Interviewer: This site on an L-threonylcarbamoyladenylate synthase from unclassified Flavobacteriaceae mixes greasy side chains with acidic ones and exposed backbone. How can a minibinder satisfy them all?

The target is MVLQNSLDVLSRSGVILFPSDTVLGLGCDATNQDAVNSIFLIKNRPQEKSLIALVAELEMLTTYVETIPQSVHEILKGNRSPTTIVYPKAKGIAPMAMAEDGSMAFRIPRSGFALDLVKSFGKPIIATSANLSGEPIPENESRVNRRILEQVDYVVPLKSDTYPVKPSRIIQLTIDGKTKTIRP

The starting binder is MSEEERLLLALLRRMYRLYERAGRDGEEFFEAAVRALRRFARRNRRYYFDERELEEVLARFLARIEAEF

Backbone model:
């Protein structure tokens, strides 16, 4: 029921507040420009960097990036912490979700509601922190700015009293397939 | 201009650049801009746009964006 409600909202260009695999997040269909625009209007800020999209697995990701170099497989094989990888060229992603140079960040959730959601949705899902620009990442629903709560289309029922406030590490891929850590 | 209007203009300006880069035509951008403006109005309770006001607001923003290019 909660999962189906979330899928229904995503399918109609809506925005959800949900427990991502890292922090409490705002989510929408990453391929839907109208939905992505809603994220920016809710967060009340212009954006220069790409948003982050969740994918269920590397096979899903192949539709949305040109190449997945072996270094990605090695990073994810040994990975025990949330890791976001920035790919130099994305395709099939809403233009406003990408950086101006066409790069796009993706993460594979390891478990939990976020993984179940993106598996069931079958397309990338935006996951960005549920705070206005300049405000701290909220550790629970009561710390989410009321403006955000009033503007999302669905709040996924939250099962925990507290949620992480540390976002994923970020590793950037260069065109030649080498890696650079952007955020530890 | 209000803080919310400045942010809407920034959104539309960035959208214009990214649609051009993605090879989307001007009508596709215009339709997306209209939808963004309507979503802005719904999410900002103090803003009410009838069809005439929507057209005037969008024209004002597009004129500013075109002047940059």
């Amino acid at each position: 029921m909660v999962l189906q409600n979330s899928l229904d909202v995503l399918s109609r260009s809506g925005v959800i507040l949900f427990p991502s695999d890292t922090v409490l997040g705002l989510g929408c269909d990453a391929t839907n420009q109208d939905a992505v625009n809603s994220i920016f209007l809710i967060k009340n800020r212009p954006q220069e960097k790409s948003l982050i999209a969740l994918v269920a697995e590397l096979e899903m990701l192949t539709t949305y990036v040109e190449t997945i170099p072996q270094s990605v497989h090695e990073i994810l094989k040994g990975n025990r912490s949330p890791t976001t990888i920035v790919y130099p060229k994305a395709k099939g992603i809403a233009p406003m979700a990408m950086a101006e140079d066409g790069s796009m960040a993706f993460r594979i959730p390891r478990s939990g509601f976020a993984l179940d959601l993106v598996k069931s949705f079958g397309k990338p899902i935006i996951a960005t922190s549920a705070n206005l620009s300049g405000e701290p990442i909220p550790e629970n629903e009561s710390r989410v700015n009321r403006r955000i709560l009033e503007q999302v289309d669905y709040v996924v029922p939250l099962k925990s009293d507290t949620y992480p406030v540390k976002p994923s590490r970020i590793i950037q891929l260069t065109i030649d397939g080498k890696t650079k850590t952007i955020r530890p | 201009m209000s803080e919310e209007e400045r942010l809407l203009l920034a959104l539309l300006r960035r959208m214009y650049r990214l649609y051009e880069r993605a090879g989307r035509d001007g009508e596709e951008f215009f339709e997306a801009a209209v939808r963004a403006l309507r979503r802005f109005a719904r999410r900002n309770r103090r803003y009410y746009f009838d069809e005439r006001e929507l057209e005037e607001v969008l024209a004002r923003f597009l004129a500013r964006i075109e002047a940059e290019f």

Designer: It begins with two helices against the site. The first meets target Leu41, Pro95, Met96 and Glu100, and the second meets Asp34, Ser38, Leu41 and Asp153. All structures and outcomes here are computed, not measured.

Interviewer: What happens with binder arginine 14 to lysine?

Designer: The prediction stays level. Arg14 hydrogen-bonds to the backbone of target Gln47 and Met98 and rests against Met96. Lysine loses the Met98 bond but keeps the rest, while binder Glu4 gains a salt bridge to target Arg147.

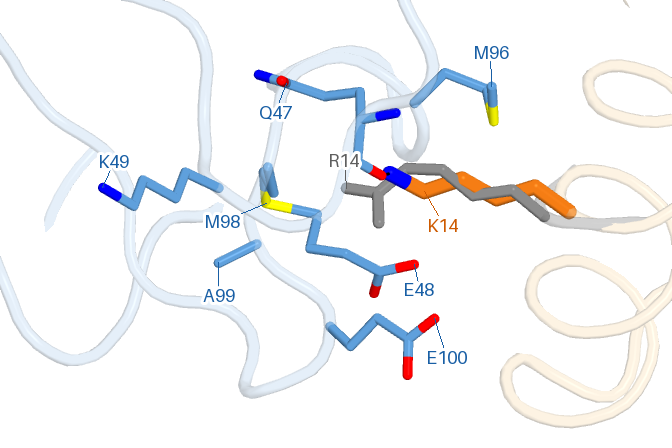
Arginine 14 to lysine near target Gln47, Met96 and Met98, with the old side chain gray, the new orange and target residues blue. In every panel, a dashed line is a polar contact in that particular model; the text counts only contacts that most of the models share.

Interviewer: And phenylalanine 40 to glutamate, on the binder's second helix?

Designer: That is a predicted loss. The ring lies against target Leu41, and the variant has no reliable pose, plausibly because a charge suits that greasy surface poorly.

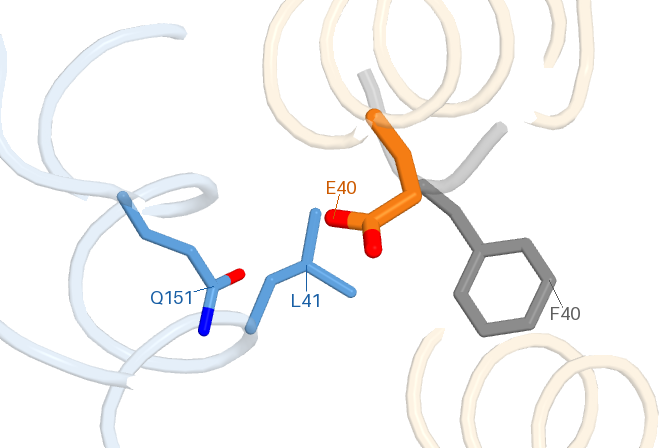
Phenylalanine 40 to glutamate beside target Leu41 and Gln151.

Interviewer: What about arginine 21 to lysine with alanine 22 to tyrosine?

Designer: The pair comes out behind in the prediction. Arg21 bonds to target Glu100's backbone, while Ala22 has no steady contact. The variant's placement is uncertain, and I cannot separate the two substitutions.

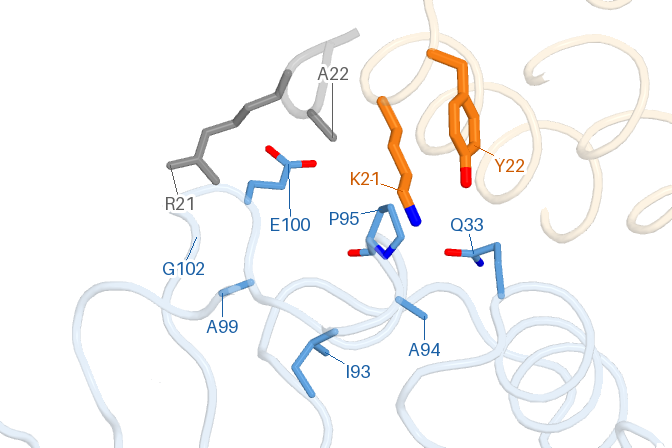
Arginine 21 to lysine and alanine 22 to tyrosine, overlaid on the earlier pose near target Pro95 and Glu100.

Interviewer: Arginine 45 to asparagine, in a binder loop?

Designer: There is little predicted change. Neither residue steadily touches the target, though binder Leu11 loses contact with target Met96.

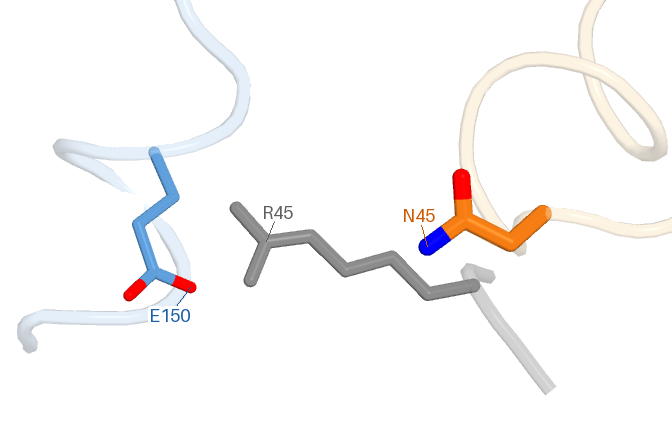
Arginine 45 to asparagine near target Glu150.

Interviewer: How does arginine 14 to tyrosine fare?

Designer: It falls behind in the prediction. No dependable pose shows what replaces arginine's backbone bonds. The long, rigid ring may fit poorly beside target Met96.

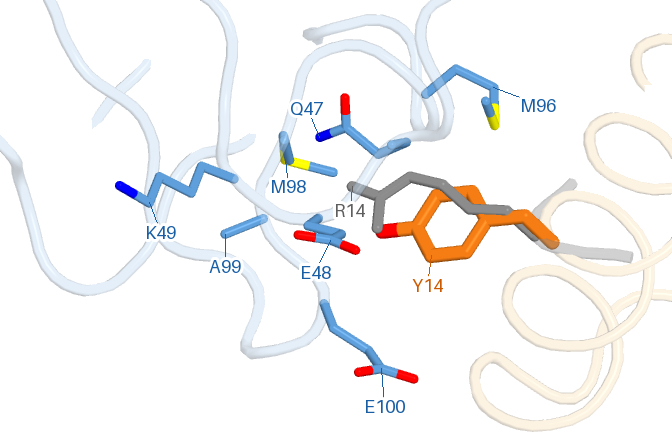
Arginine 14 to tyrosine near target Gln47, Met96 and Met98.

Interviewer: And arginine 35 to threonine?

Designer: A predicted loss, with no settled pose. Arg35, on the second helix, forms a salt bridge with target Asp34, which short, neutral threonine cannot supply.

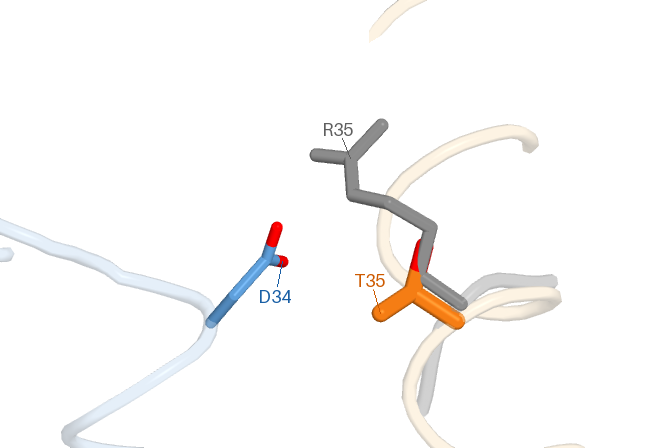
Arginine 35 to threonine beside target Asp34.

Interviewer: Arginine 21 to glutamine?

Designer: It ties in the prediction. Glutamine gives up the contact with target Glu100, and the bridge from binder Glu4 to target Arg147 appears. The Glu100 bond seems dispensable.

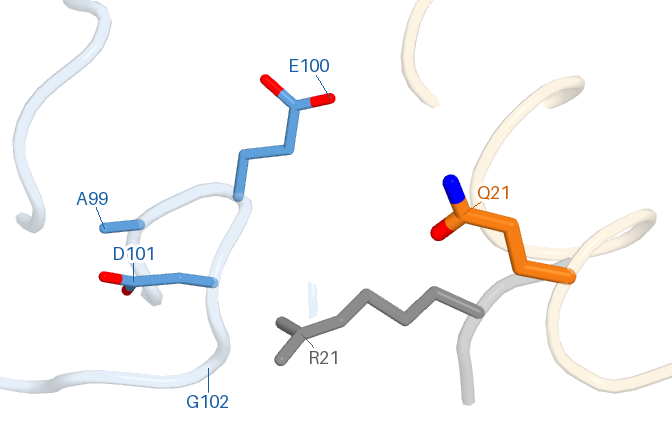
Arginine 21 to glutamine near target Glu100.

Interviewer: What does alanine 36 to tryptophan do?

Designer: It comes out behind in the prediction. Alanine only grazes target Asn37 and Leu41. Tryptophan may be too bulky for that gap, though its placement is unresolved.

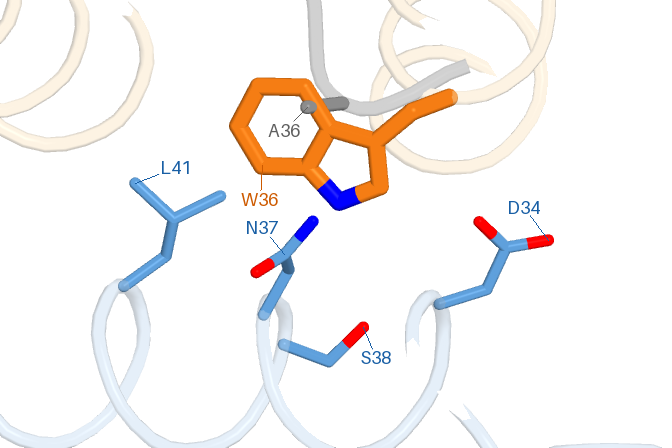
Alanine 36 to tryptophan near target Asn37 and Leu41.

Interviewer: Arginine 14 to serine?

Designer: The predicted result is about even. Serine touches target Met96 but loses the backbone bonds, so those appear optional. Elsewhere the Glu4 bridge forms, while binder Ala10, Leu11 and Arg43 lose some packing.

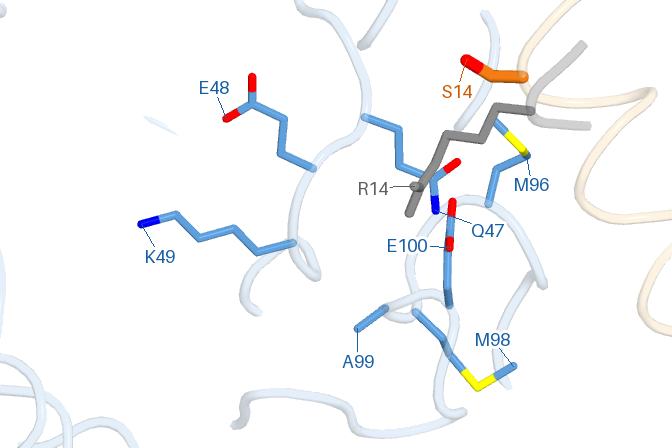
Arginine 14 to serine near target Gln47, Met96 and Met98.

Interviewer: And arginine 21 to histidine?

Designer: Again the prediction hardly moves. Histidine merely brushes target Glu100 where arginine bonds to it, consistent with the glutamine trial.

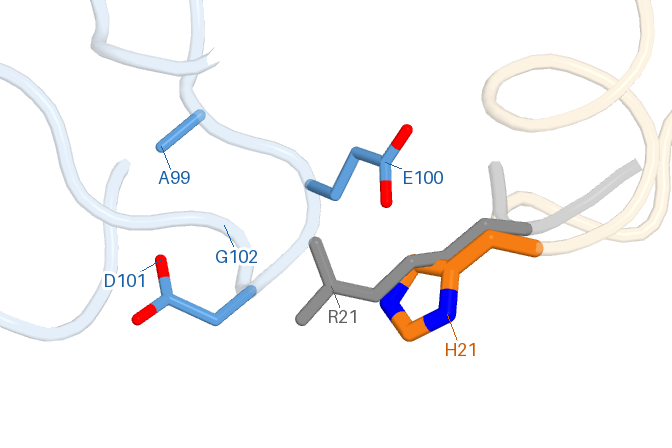
Arginine 21 to histidine near target Glu100.

Interviewer: What about arginine 43 to serine, on the second helix?

Designer: No real predicted change. Arg43 touches target Ile42, bonds to Gln151's backbone and pairs with Asp153. Serine does none of this, but binder Arg39 takes over the Gln151 and Asp153 interactions, which may compensate.

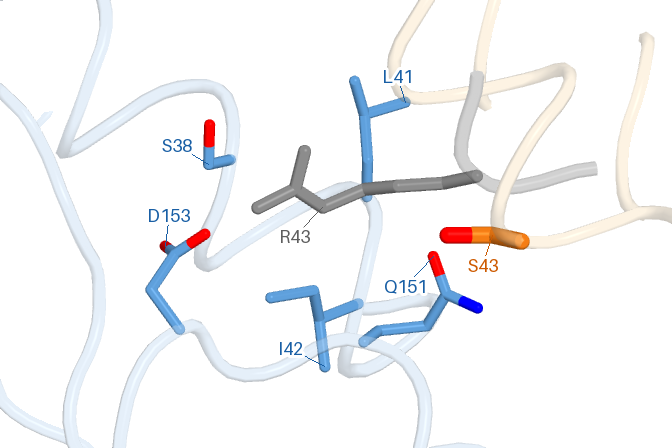
Arginine 43 to serine near target Ile42, Gln151 and Asp153.

Interviewer: Methionine 15 to valine, on the first helix?

Designer: That brings a predicted loss and an uncertain pose. Met15 lies against target Met96. Valine is shorter and less comfortable in helices, and either could matter.

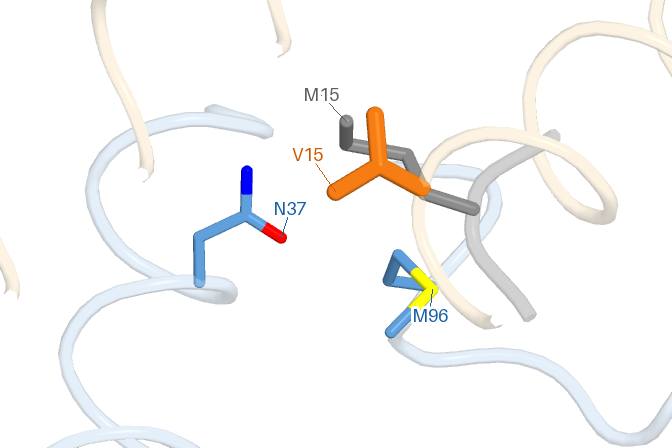
Methionine 15 to valine, overlaid on the earlier pose near target Asn37 and Met96.

Interviewer: And methionine 15 to leucine with leucine 18 to alanine?

Designer: Together they come out ahead in the prediction, replacing the starting binder as the best design so far. Leu15 keeps target Met96 and adds Gln33. Ala18 keeps Pro95 and Met96 but leaves Glu100. Binder Arg43 trades its Asp153 bridge for another bond to Gln151. The helix may sit more snugly, but neither substitution can be credited alone.

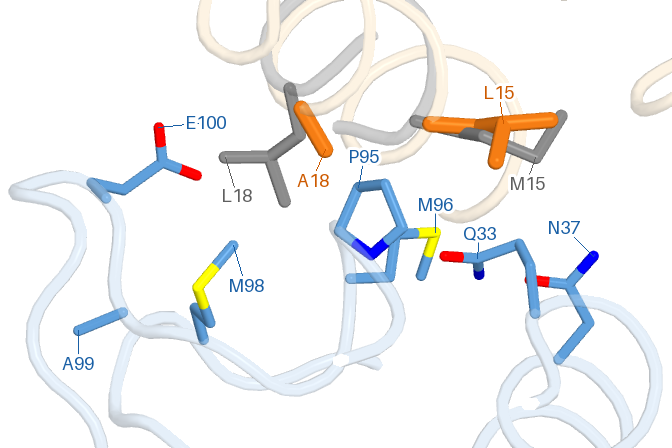
Methionine 15 to leucine and leucine 18 to alanine near target Gln33, Pro95 and Met96.

Interviewer: On that design, arginine 14 to isoleucine with arginine 24 to phenylalanine?

Designer: A large predicted loss, leaving no trustworthy pose. Here Arg14 meets target Phe40, Glu48 and Met96 and bonds to nearby backbone, while Arg24, in a loop, skims Pro95. Isoleucine's side chain cannot make those bonds, but either substitution could be responsible.

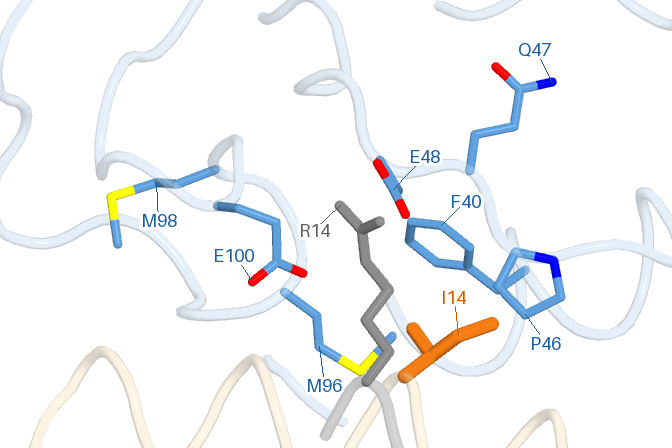
Arginine 14 to isoleucine, overlaid on the earlier pose near target Phe40, Gln47 and Met96.

Interviewer: How about arginine 39 to isoleucine?

Designer: It yields a predicted gain and is carried forward. Isoleucine stays against target Asp34 but drops arginine's hydrogen bond to Ser38. Binder Arg43 now bonds to Ser38, and Leu11 reaches target Asn37. Perhaps a compact residue here lets its neighbours settle better.

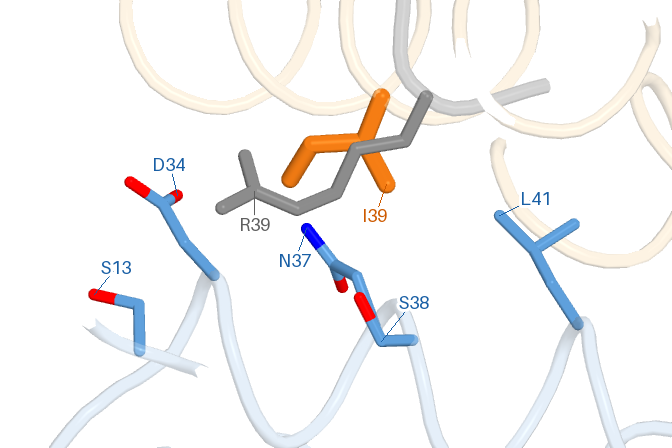
Arginine 39 to isoleucine near target Asp34 and Ser38.

Interviewer: Arginine 35 to tyrosine?

Designer: It comes out far behind in the prediction, without a convincing pose. Like threonine, tyrosine cannot form the salt bridge to target Asp34, suggesting that the charge matters.

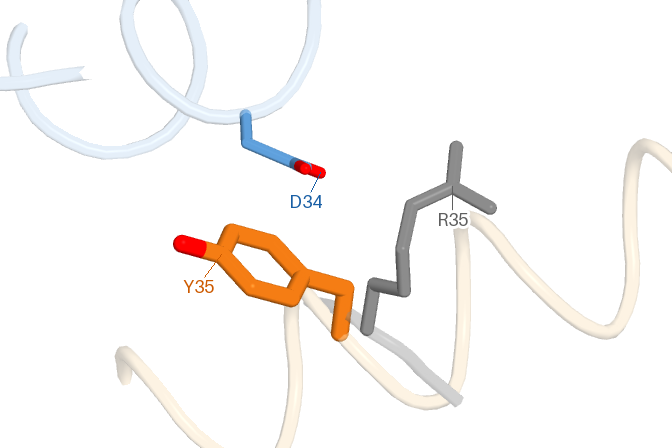
Arginine 35 to tyrosine beside target Asp34.

Interviewer: And arginine 14 to histidine?

Designer: That comes out ahead in the prediction and becomes the best design so far. Histidine keeps target Pro46 and Met96 but gives up Phe40, Glu48 and the backbone bonds. Its small ring may fit where tyrosine's does not, though the contacts alone don't explain the gain.

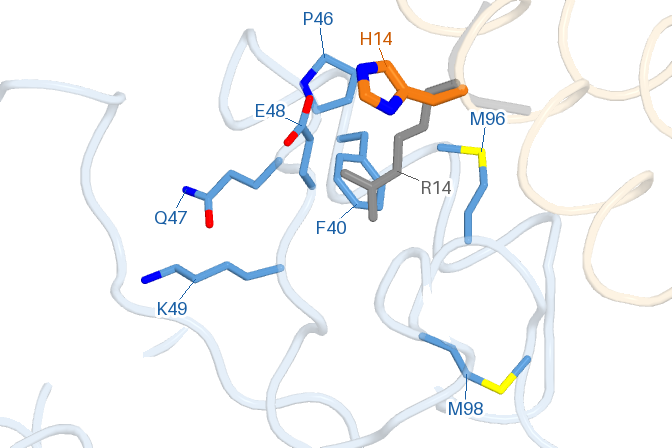
Arginine 14 to histidine near target Pro46 and Met96.

Interviewer: Which design is best overall?

Designer: The one combining His14, Leu15, Ala18 and Ile39. It comes out far ahead of the start in the prediction, with a confidently modelled interface.

Its sequence is MSEEERLLLALLRHLYRAYERAGRDGEEFFEAAVRALRIFARRNRRYYFDERELEEVLARFLARIEAEF

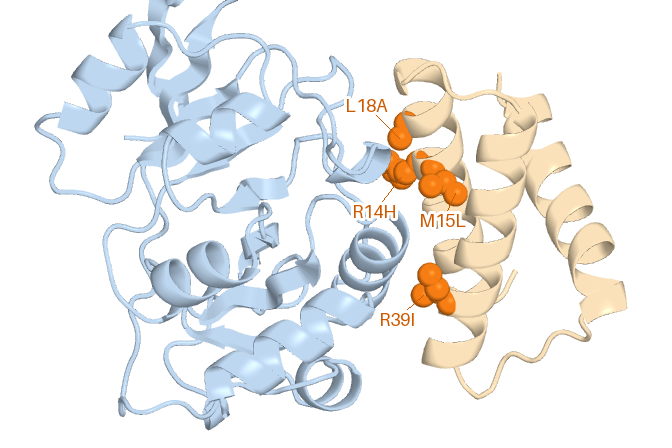
The final complex, with the target pale blue, the binder pale orange and substituted side chains as orange spheres.

Interviewer: So what does this target want from a binder?

Designer: The predictions favor a largely nonpolar face over target Leu41, Pro95 and Met96, supplied by binder Leu7, Leu11, Phe40 and the Leu15 and Ala18 pair. They favor histidine at 14 against target Pro46, isoleucine at 39, and arginine at 35 to pair with target Asp34. Binder Arg43 reaches target Ser38, Gln151 and Asp153, although it is replaceable while Arg39 is present. Binder positions 21 and 45 tolerate the single polar substitutions tried.

The predictions argue against a neutral residue at binder position 35, an acid at 40, tryptophan at 36, valine at 15 and tyrosine at 14.